This site mixes charges of both signs with exposed hydrophobic surface, so a binder must cover the nonpolar side chains while placing acids and bases beside the appropriate partners. The target was an elongation factor EFG domain-containing protein from Pseudomonadota. All structures and binding outcomes here were computed rather than measured.

Target sequence: MNAHDMYPLEQLVTRPKYGTQRVFAKKAVDLLPEYEDIGFELTRNGLLMRGMTESDLAKPREFLMGVFGLDVRFSAPHIRLAYADGWQEPIMGFRIATEPSYVEPIRKGLAIIRGASISDIEKRVPTSVIRGEAPLIDLIGISRTLRQLSNESTQAVLWLSHYQPLWSYSTETMACYQGE

Starting minibinder, 65 residues: SLREAIERANRILRELGQEDVEIEARSPAELIAQIRFAIRAAEDRGADPELLRRLRRVLREVRRE

A model of the two together, with the target as the first chain:
């Protein structure tokens, strides 16, 4: 079993205007530096990038934009489900470090996320810590949300905690998951 | 052990001059995520490659558990 099977998040990279997508994907992967905990897979449809979090995928994305410019396109992030007697979605743990004054705004923002739960809040100066869990689908875009609720000094660290049964399927939900 | 790995990571962070940032992880998965974050931040600052290599070694050791 390769490390790529453990990554819950993936993005497809294409270069629509230029040739066969597999040829593009080969060129792209040959130019990419090595990244820890990021997997790449060549496909007929382009280059698949896989990682633990959006922030992990941002580095190769920015590199490819620098090399290929506006010619490169990135799919919306897809969440990879696991199959074990049914489909299961990834649940992420989070640790958010922020200034004490932002704890309440961030707590309120997290409360809007249906599947999110806060397990602990450590109020400390100069930095307070909020810990919890949430489905990965509900954490897409969390960095932008945290900047809006606080400032650039707020830091979020995410990790795969476990998989949980996906007991309802919707068109919107399935569009976010890797169903190949 | 988790505690020993945390202590090793924090010693390296102190050598990097990040004494006010101390890792407090409650699981191996959380520790891995925090070490990876610390490595990324240090790389962005152009930190000493030898210290980054030592952090990566701790990361590998935690992953084996």
């Amino acid at each position: 079993m390769n490390a790529h099977d453990m990554y819950p998040l993936e993005q497809l990279v294409t270069r629509p205007k230029y040739g066969t997508q597999r040829v593009f994907a080969k060129k792209a992967v040959d130019l990419l530096p090595e990244y820890e905990d990021i997997g790449f897979e060549l496909t007929r449809n382009g280059l698949l990038m896989r990682g633990m979090t959006e922030s992990d995928l941002a580095k190769p994305r920015e590199f490819l934009m620098g090399v290929f410019g506006l010619d490169v396109r990135f799919s919306a992030p897809h969440i990879r489900l696991a199959y074990a007697d049914g489909w299961q979605e990834p649940i992420m743990g989070f640790r958010i470090a922020t200034e004490p004054s932002y704890v309440e705004p961030i707590r309120k923002g997290l409360a809007i996320i249906r599947g999110a739960s806060i397990s602990d809040i450590e109020k400390r100066v100069p930095t307070s810590v909020i810990r919890g869990e949430a489905p990965l689908i509900d954490l897409i875009g969390i960095s932008r949300t945290l900047r809006q609720l606080s400032n650039e000094s707020t830091q979020a660290v995410l990790w795969l905690s476990h998989y949980q049964p996906l007991w309802s399927y919707s068109t919107e939900t399935m569009a976010c998951y890797q169903g190949e | 052990s988790l505690r020993e790995a945390i202590e090793r990571a924090n010693r390296i962070l102190r050598e990097l001059g990040q004494e006010d940032v101390e890792i407090e992880a409650r699981s191996p998965a959380e520790l891995i995520a925090q070490i990876r974050f610390a490595i990324r931040a240090a790389e962005d600052r152009g930190a000493d490659p030898e210290l980054l290599r030592r952090l990566r070694r701790v990361l590998r050791e935690v992953r084996r558990e």

The binder's second helix laid A29 and A33 on target W159, and F37 on target Q155 and V157. Binder E30 paired with R95 and R131 on the target's strands, while loop residue R26 reached target D120 and E122. Elsewhere, binder R36, R40, D44 and R63 met a charged patch of target D37, D56 and K59. Each round edited the incumbent, the best design so far.

## Round 1: E24D, A29S, R63L

Here E24D, A29S and R63L kept predicted binding about steady, and the start remained the incumbent. The shorter D24 exchanged a salt bridge to target R124 for bridges to R95 and R131, and S29 still rested on target W159. However, L63 gave up target D37, and binder R36 lost its bridges too. Gains and losses may have cancelled.

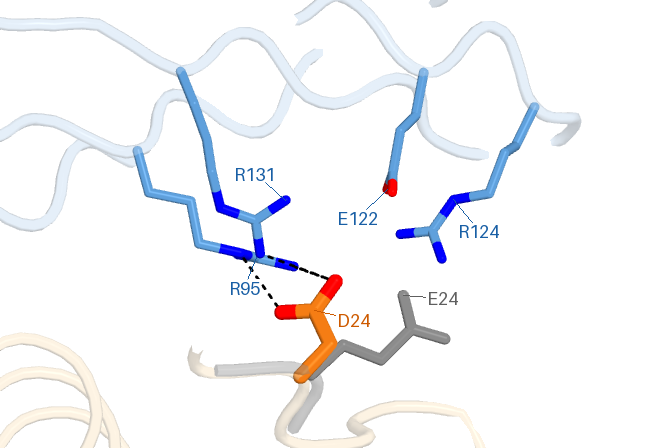
Binder E24D, with the old side chain gray, the new one orange, and target R95, E122, R124 and R131 blue. In every panel, a dashed line is a polar contact in that particular model; the text follows the consensus of the predictions, so the two can differ.

## Round 2: A29E, R36L, R63E

One would expect the A29E, R36L, R63E variant to bind more weakly than the incumbent. L36 lay against target E36 and D37 but could not replace arginine's bridges to D37 and D56. E63 also lost target D37, and the binder shifted, although E29 stayed on target W159. Removing positive charge opposite an acidic patch probably hurt.

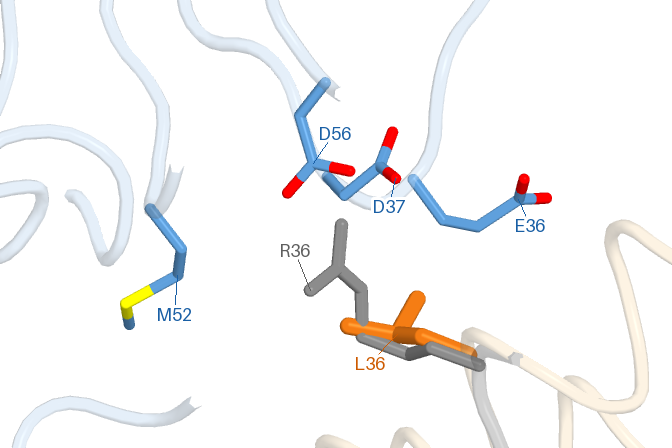
Binder R36L beside target E36, D37, M52 and D56.

## Round 3: E24Q, E30A, R36K, D44S

Predicted affinity after E24Q, E30A, R36K and D44S stood far below the incumbent's. K36 preserved the bridges to target D37 and D56, but the neutralized acids lost theirs: position 24 to R124, 30 to R95 and R131, and 44 to K59. The binder moved and its R26 bridges broke, suggesting that these charge pairs supported one another.

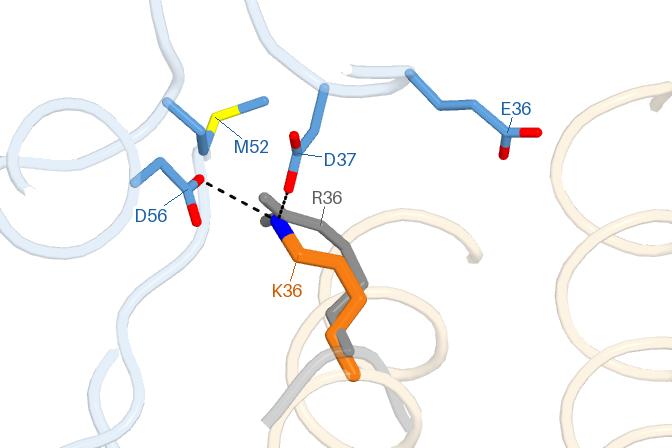
Binder R36K with target E36, D37, M52 and D56.

## Round 4: E24K, A29Y, E30D

With E24K, A29Y and E30D in place, the binder was predicted to bind far worse. It could not be placed reliably, leaving its new contacts unknown. Possible causes include a lysine facing target arginines, a tyrosine crowding target W159, and an acid too short to span target R95 and R131.

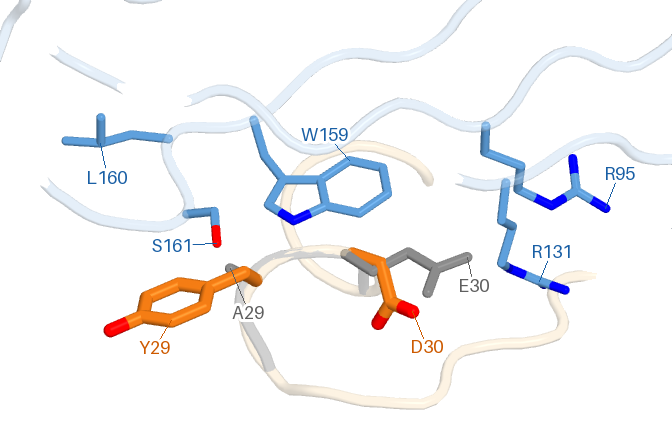
Binder A29Y and E30D, laid onto the incumbent's pose, near target R95, R131 and W159.

## Round 5: Q34M, D44N, R63E

Q34M, D44N and R63E left modelled binding roughly flat and were not kept. The binder adopted a different pose: position 34 left target R95 for K108 and I112, position 44 left K59 to hydrogen-bond with the backbone of target I137 and I140, and E63 had no steady partner. The tie therefore said little about the original site.

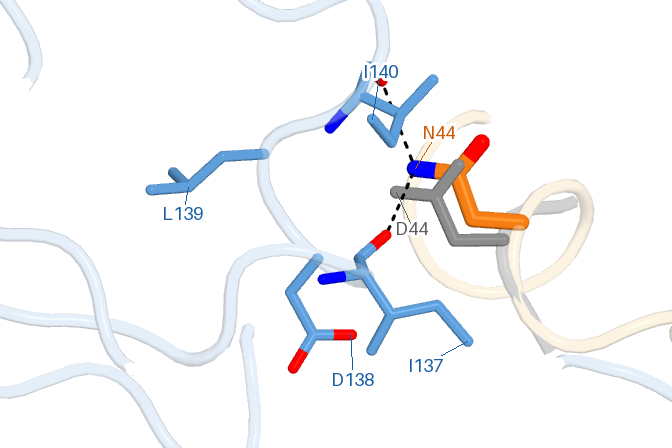
Binder D44N near target I137 and I140, with the old binder laid onto the new pose.

## Round 6: E30L, Q34I, D44W

The interface after E30L, Q34I and D44W was predicted to be far less stable. No dependable pose emerged. Hydrophobic side chains had replaced polar partners of target R95, R131 and K59, and covering those charges without compensation would probably be costly.

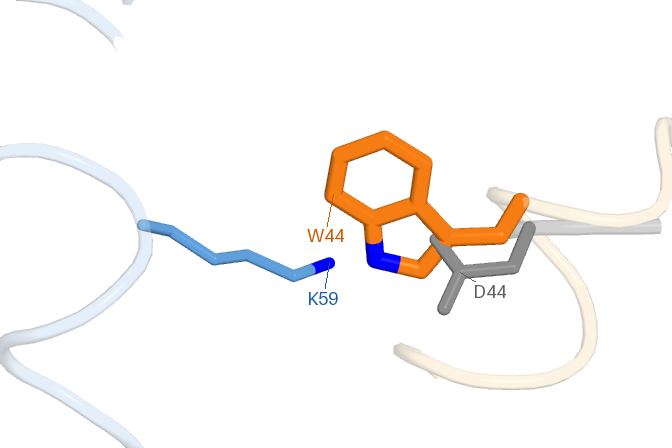
Binder D44W, superposed on the incumbent's pose, beside target K59.

## Round 7: E30P, I39S, E43Q, R56K

Here E30P, I39S, E43Q and R56K lowered predicted binding sharply. P30 still touched target W159 but lost the bridges to R95 and R131; the pose shifted, and binder R26 lost its acidic partners. The other edited positions had made little or no target contact, although S39, like a helical proline, might have unsettled the fold.

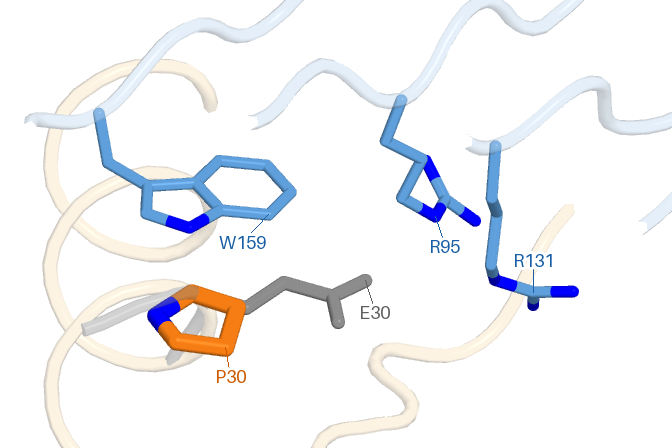
Binder E30P with target R95, R131 and W159.

## Round 8: E24W, E30D, R36Y

The E24W, E30D, R36Y variant would be expected to bind much more weakly than the incumbent. Its placement was too uncertain to read contacts. Aromatic rings had replaced the partners of target R124, D37 and D56, so the shortened acid at binder position 30 could not be blamed alone.

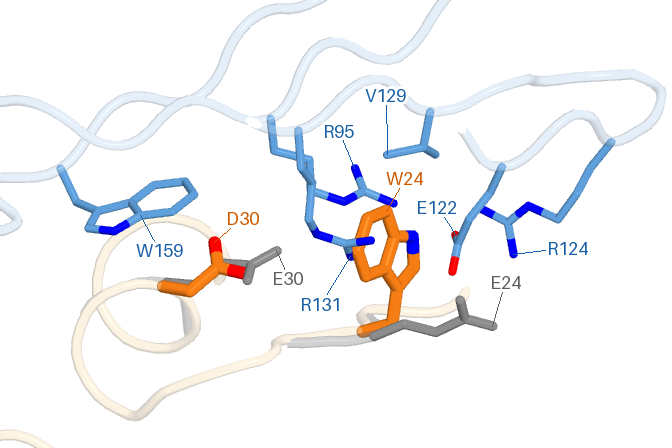
Binder E24W and E30D, overlaid on the incumbent's pose, near target R95, R124, R131 and W159.

## Round 9: R26W, Q34H, R36H, D44E

Computed affinity after R26W, Q34H, R36H and D44E fell far below the incumbent's, with no trustworthy pose. Binder R26 had bridged target D120 and E122, and R36 had bridged D37 and D56. Tryptophan and a mostly neutral histidine presumably served those acidic patches poorly.

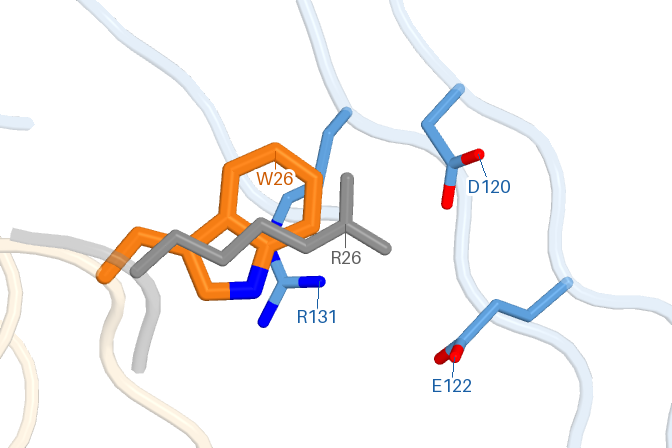
Binder R26W beside target D120, E122 and R131.

## Round 10: Q18M, Q34L, R36F

Carrying Q18M, Q34L and R36F, the binder was predicted to bind worse. M18 stayed off the interface, L34 added packing on target V157, and F36 lay against target E36 and D37. Binder positions 36 and 63 lost their salt bridges. The extra packing and a new bridge from binder R40 to target D37 apparently fell short of compensating.

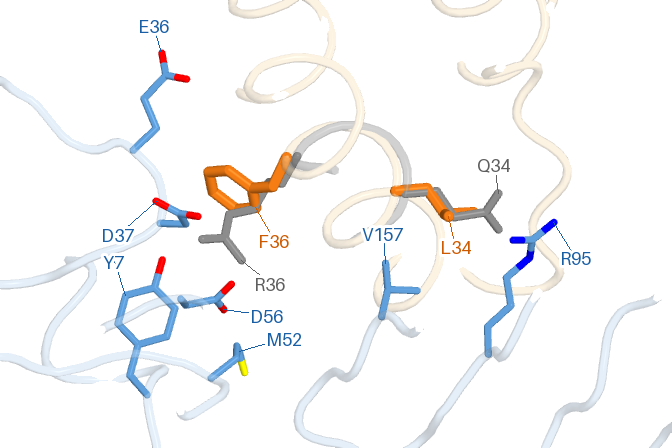
Binder R36F and Q34L with target E36, D37, D56, R95 and V157.

## Round 11: R26E, D44K, R56Y

R26E, D44K and R56Y sent modelled binding steeply down from the incumbent's. Both charge reversals abolished contacts, probably through repulsion: E26 no longer reached target D120, E122 or R131, and K44 lost target K59. New contacts with target E36, from binder Y56, R60 and R63, did not rescue the design.

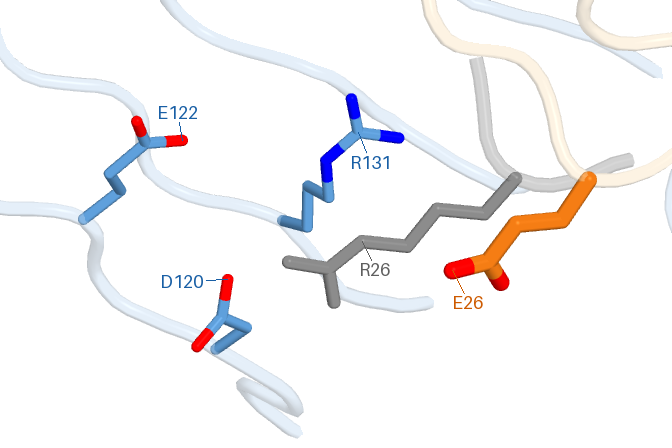
Binder R26E with target D120, E122 and R131.

## Round 12: E24N, R26Y, A33M, R63M

After E24N, R26Y, A33M and R63M, the computed interface was far less stable, and the binder's position was unresolved. The edits removed charged partners of target R124, D120, E122 and D37. Methionine may also have been too large where binder A33 had fitted against target W159.

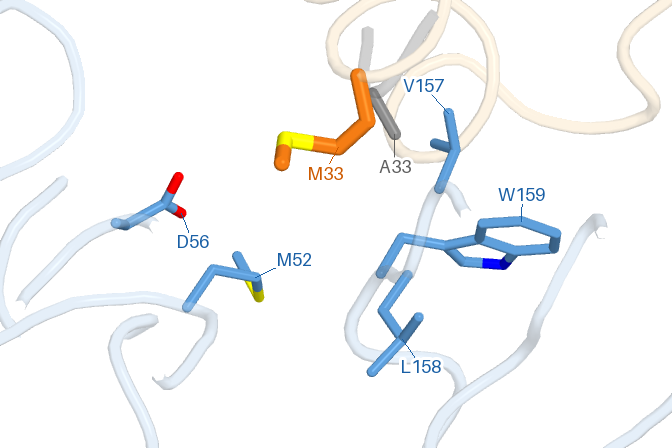
Binder A33M near target M52, D56, V157 and W159.

## Round 13: L16A, V21I, E24D

Here L16A, V21I and E24D raised predicted binding, and all were carried into a new incumbent. D24 kept the backbone hydrogen bond to target R131 and moved its salt bridge from R124 onto R131. Neither A16 nor I21 steadily contacted the target, but they may have adjusted the binder's own packing. Since E24D had also appeared in the tie of round 1, the credit belonged to the combination.

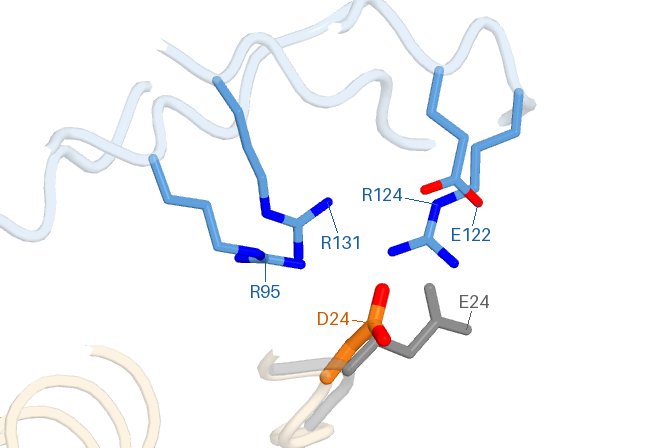
Binder E24D among target R95, E122, R124 and R131.

## Round 14: D24R, R26Y, R36P, F37H

One would expect D24R, R26Y, R36P and F37H to weaken binding relative to the new incumbent. R24 bridged target E122 but sat near the like-charged R124, while Y26 replaced a bridge to target D120 with hydrogen bonds. P36 lost its bridges to target D37 and D56, and H37 kept target V157 but lost Q155. The loop's new partners may have limited the damage.

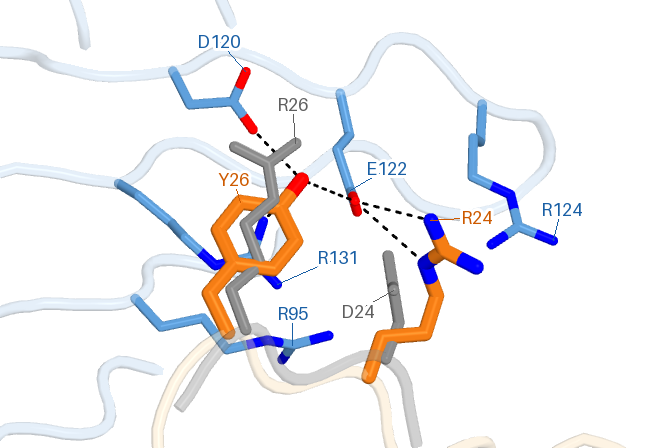
Binder D24R and R26Y with target D120, E122, R124 and R131.

## Round 15: D24Y, R40Q, R56K

Predicted affinity after D24Y, R40Q and R56K lay far below the incumbent's. Y24 leaned on target R124 and retained the backbone hydrogen bond to R131, but not the salt bridge. Q40 hydrogen-bonded to target K59 and lost D56, while binder position 56 had only grazed the target. Neutral contacts seemed poor substitutes for these charge pairs.

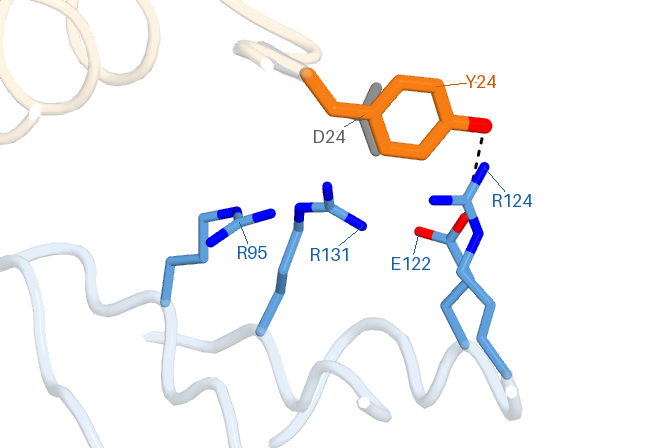
Binder D24Y beside target R95, E122, R124 and R131.

## Round 16: L2M, P28R, F37Y, R63L

With L2M, P28R, F37Y and R63L, the binder was predicted to bind better and became the incumbent. The edited residues' contacts did not explain why: Y37 covered target Q155 and V157 as phenylalanine had, M2 and R28 had no steady partners, and L63 lost target D37.

The gain may have been indirect. Binder D20 gained a backbone hydrogen bond to target Q155, and binder E22 and D24 engaged target R95. Meanwhile, binder E30 released R95 and A33 left target W159.

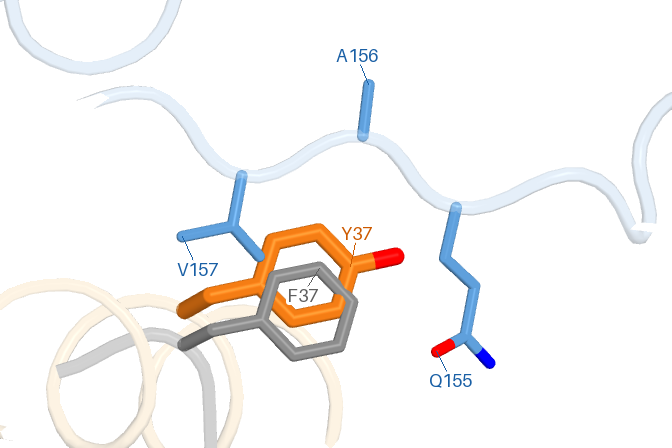
Binder F37Y with target Q155, A156 and V157.

## Round 17: D24E, Q34E, Y37L

D24E, Q34E and Y37L took modelled binding far below the incumbent's. The longer E24 kept its bridge to target R95 but lost R131, and L37 held target V157 without Q155. Although E34 gained a bridge to R95, binder D20 lost its hydrogen bond and E22 its bridges. The loop's network seemed to depend on precise geometry.

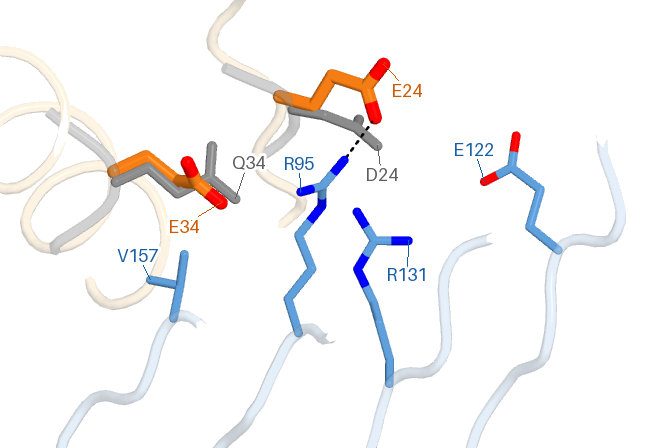
Binder D24E and Q34E near target R95, E122, R131 and V157.

## Round 18: S27K, E30Q, R36M

The interface after S27K, E30Q and R36M was expected to be much less stable, and no reliable arrangement was found. Q30 lacked the charge that had paired with target R131, a plausible cause. Binder S27 had merely brushed target W159 and R36 had rested on target D37, but their replacements could also have contributed.

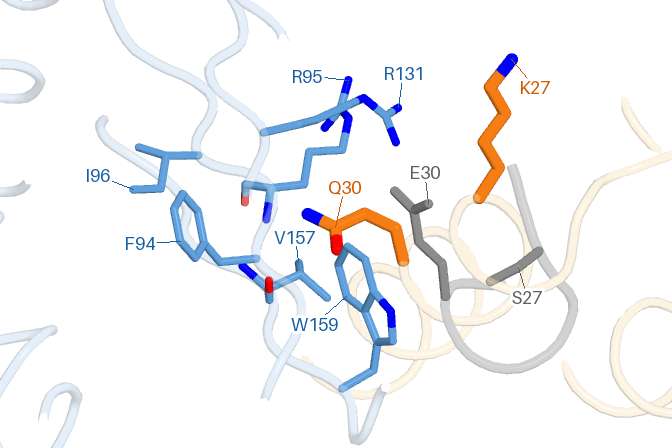
Binder E30Q and S27K, laid onto the incumbent's pose, near target R95, R131 and W159.

## What the target wants

The best design came from round 16, with predicted binding far better than the start's. It carried L2M, L16A, V21I, E24D, P28R, F37Y and R63L.

Final sequence: SMREAIERANRILREAGQEDIEIDARSRAELIAQIRYAIRAAEDRGADPELLRRLRRVLREVLRE

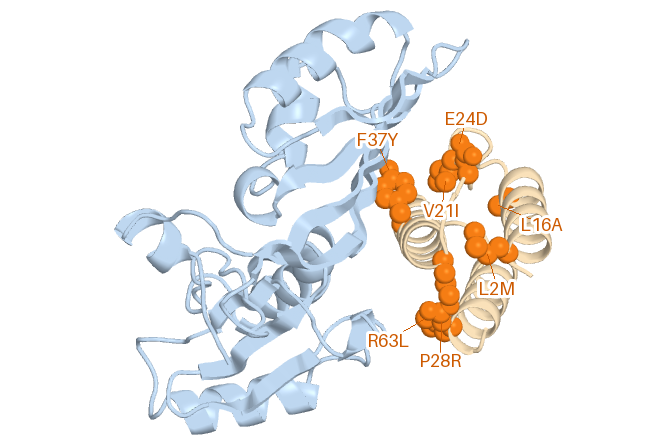
The final complex, with the target pale blue, the binder pale orange, and side chains that differ from the start as orange spheres.

The predictions favor binder acids around the target's arginines: E22 for R95 and R124, a short D24 for R95 and R131, and E30 for R131. Every variant that replaced E30 fared far worse, even with aspartate or glutamine, although other edits always came along. They also favor arginines facing the target's acids, with binder R26 at D120, R36 against D37, and R40 bridging D37 and D56. Binder R63 was dispensable, and an acid met target K59, initially D44 and finally E43.

For packing, the favored arrangement keeps a small binder residue at 29 against target W159, Q34 on target V157, and an aromatic ring at 37 over target Q155 and V157. Because edits came in groups, these preferences remain inferences. Overall, the predictions argue against reversing paired charges, putting proline in the contact face of the helix, or trading salt bridges for hydrophobic bulk.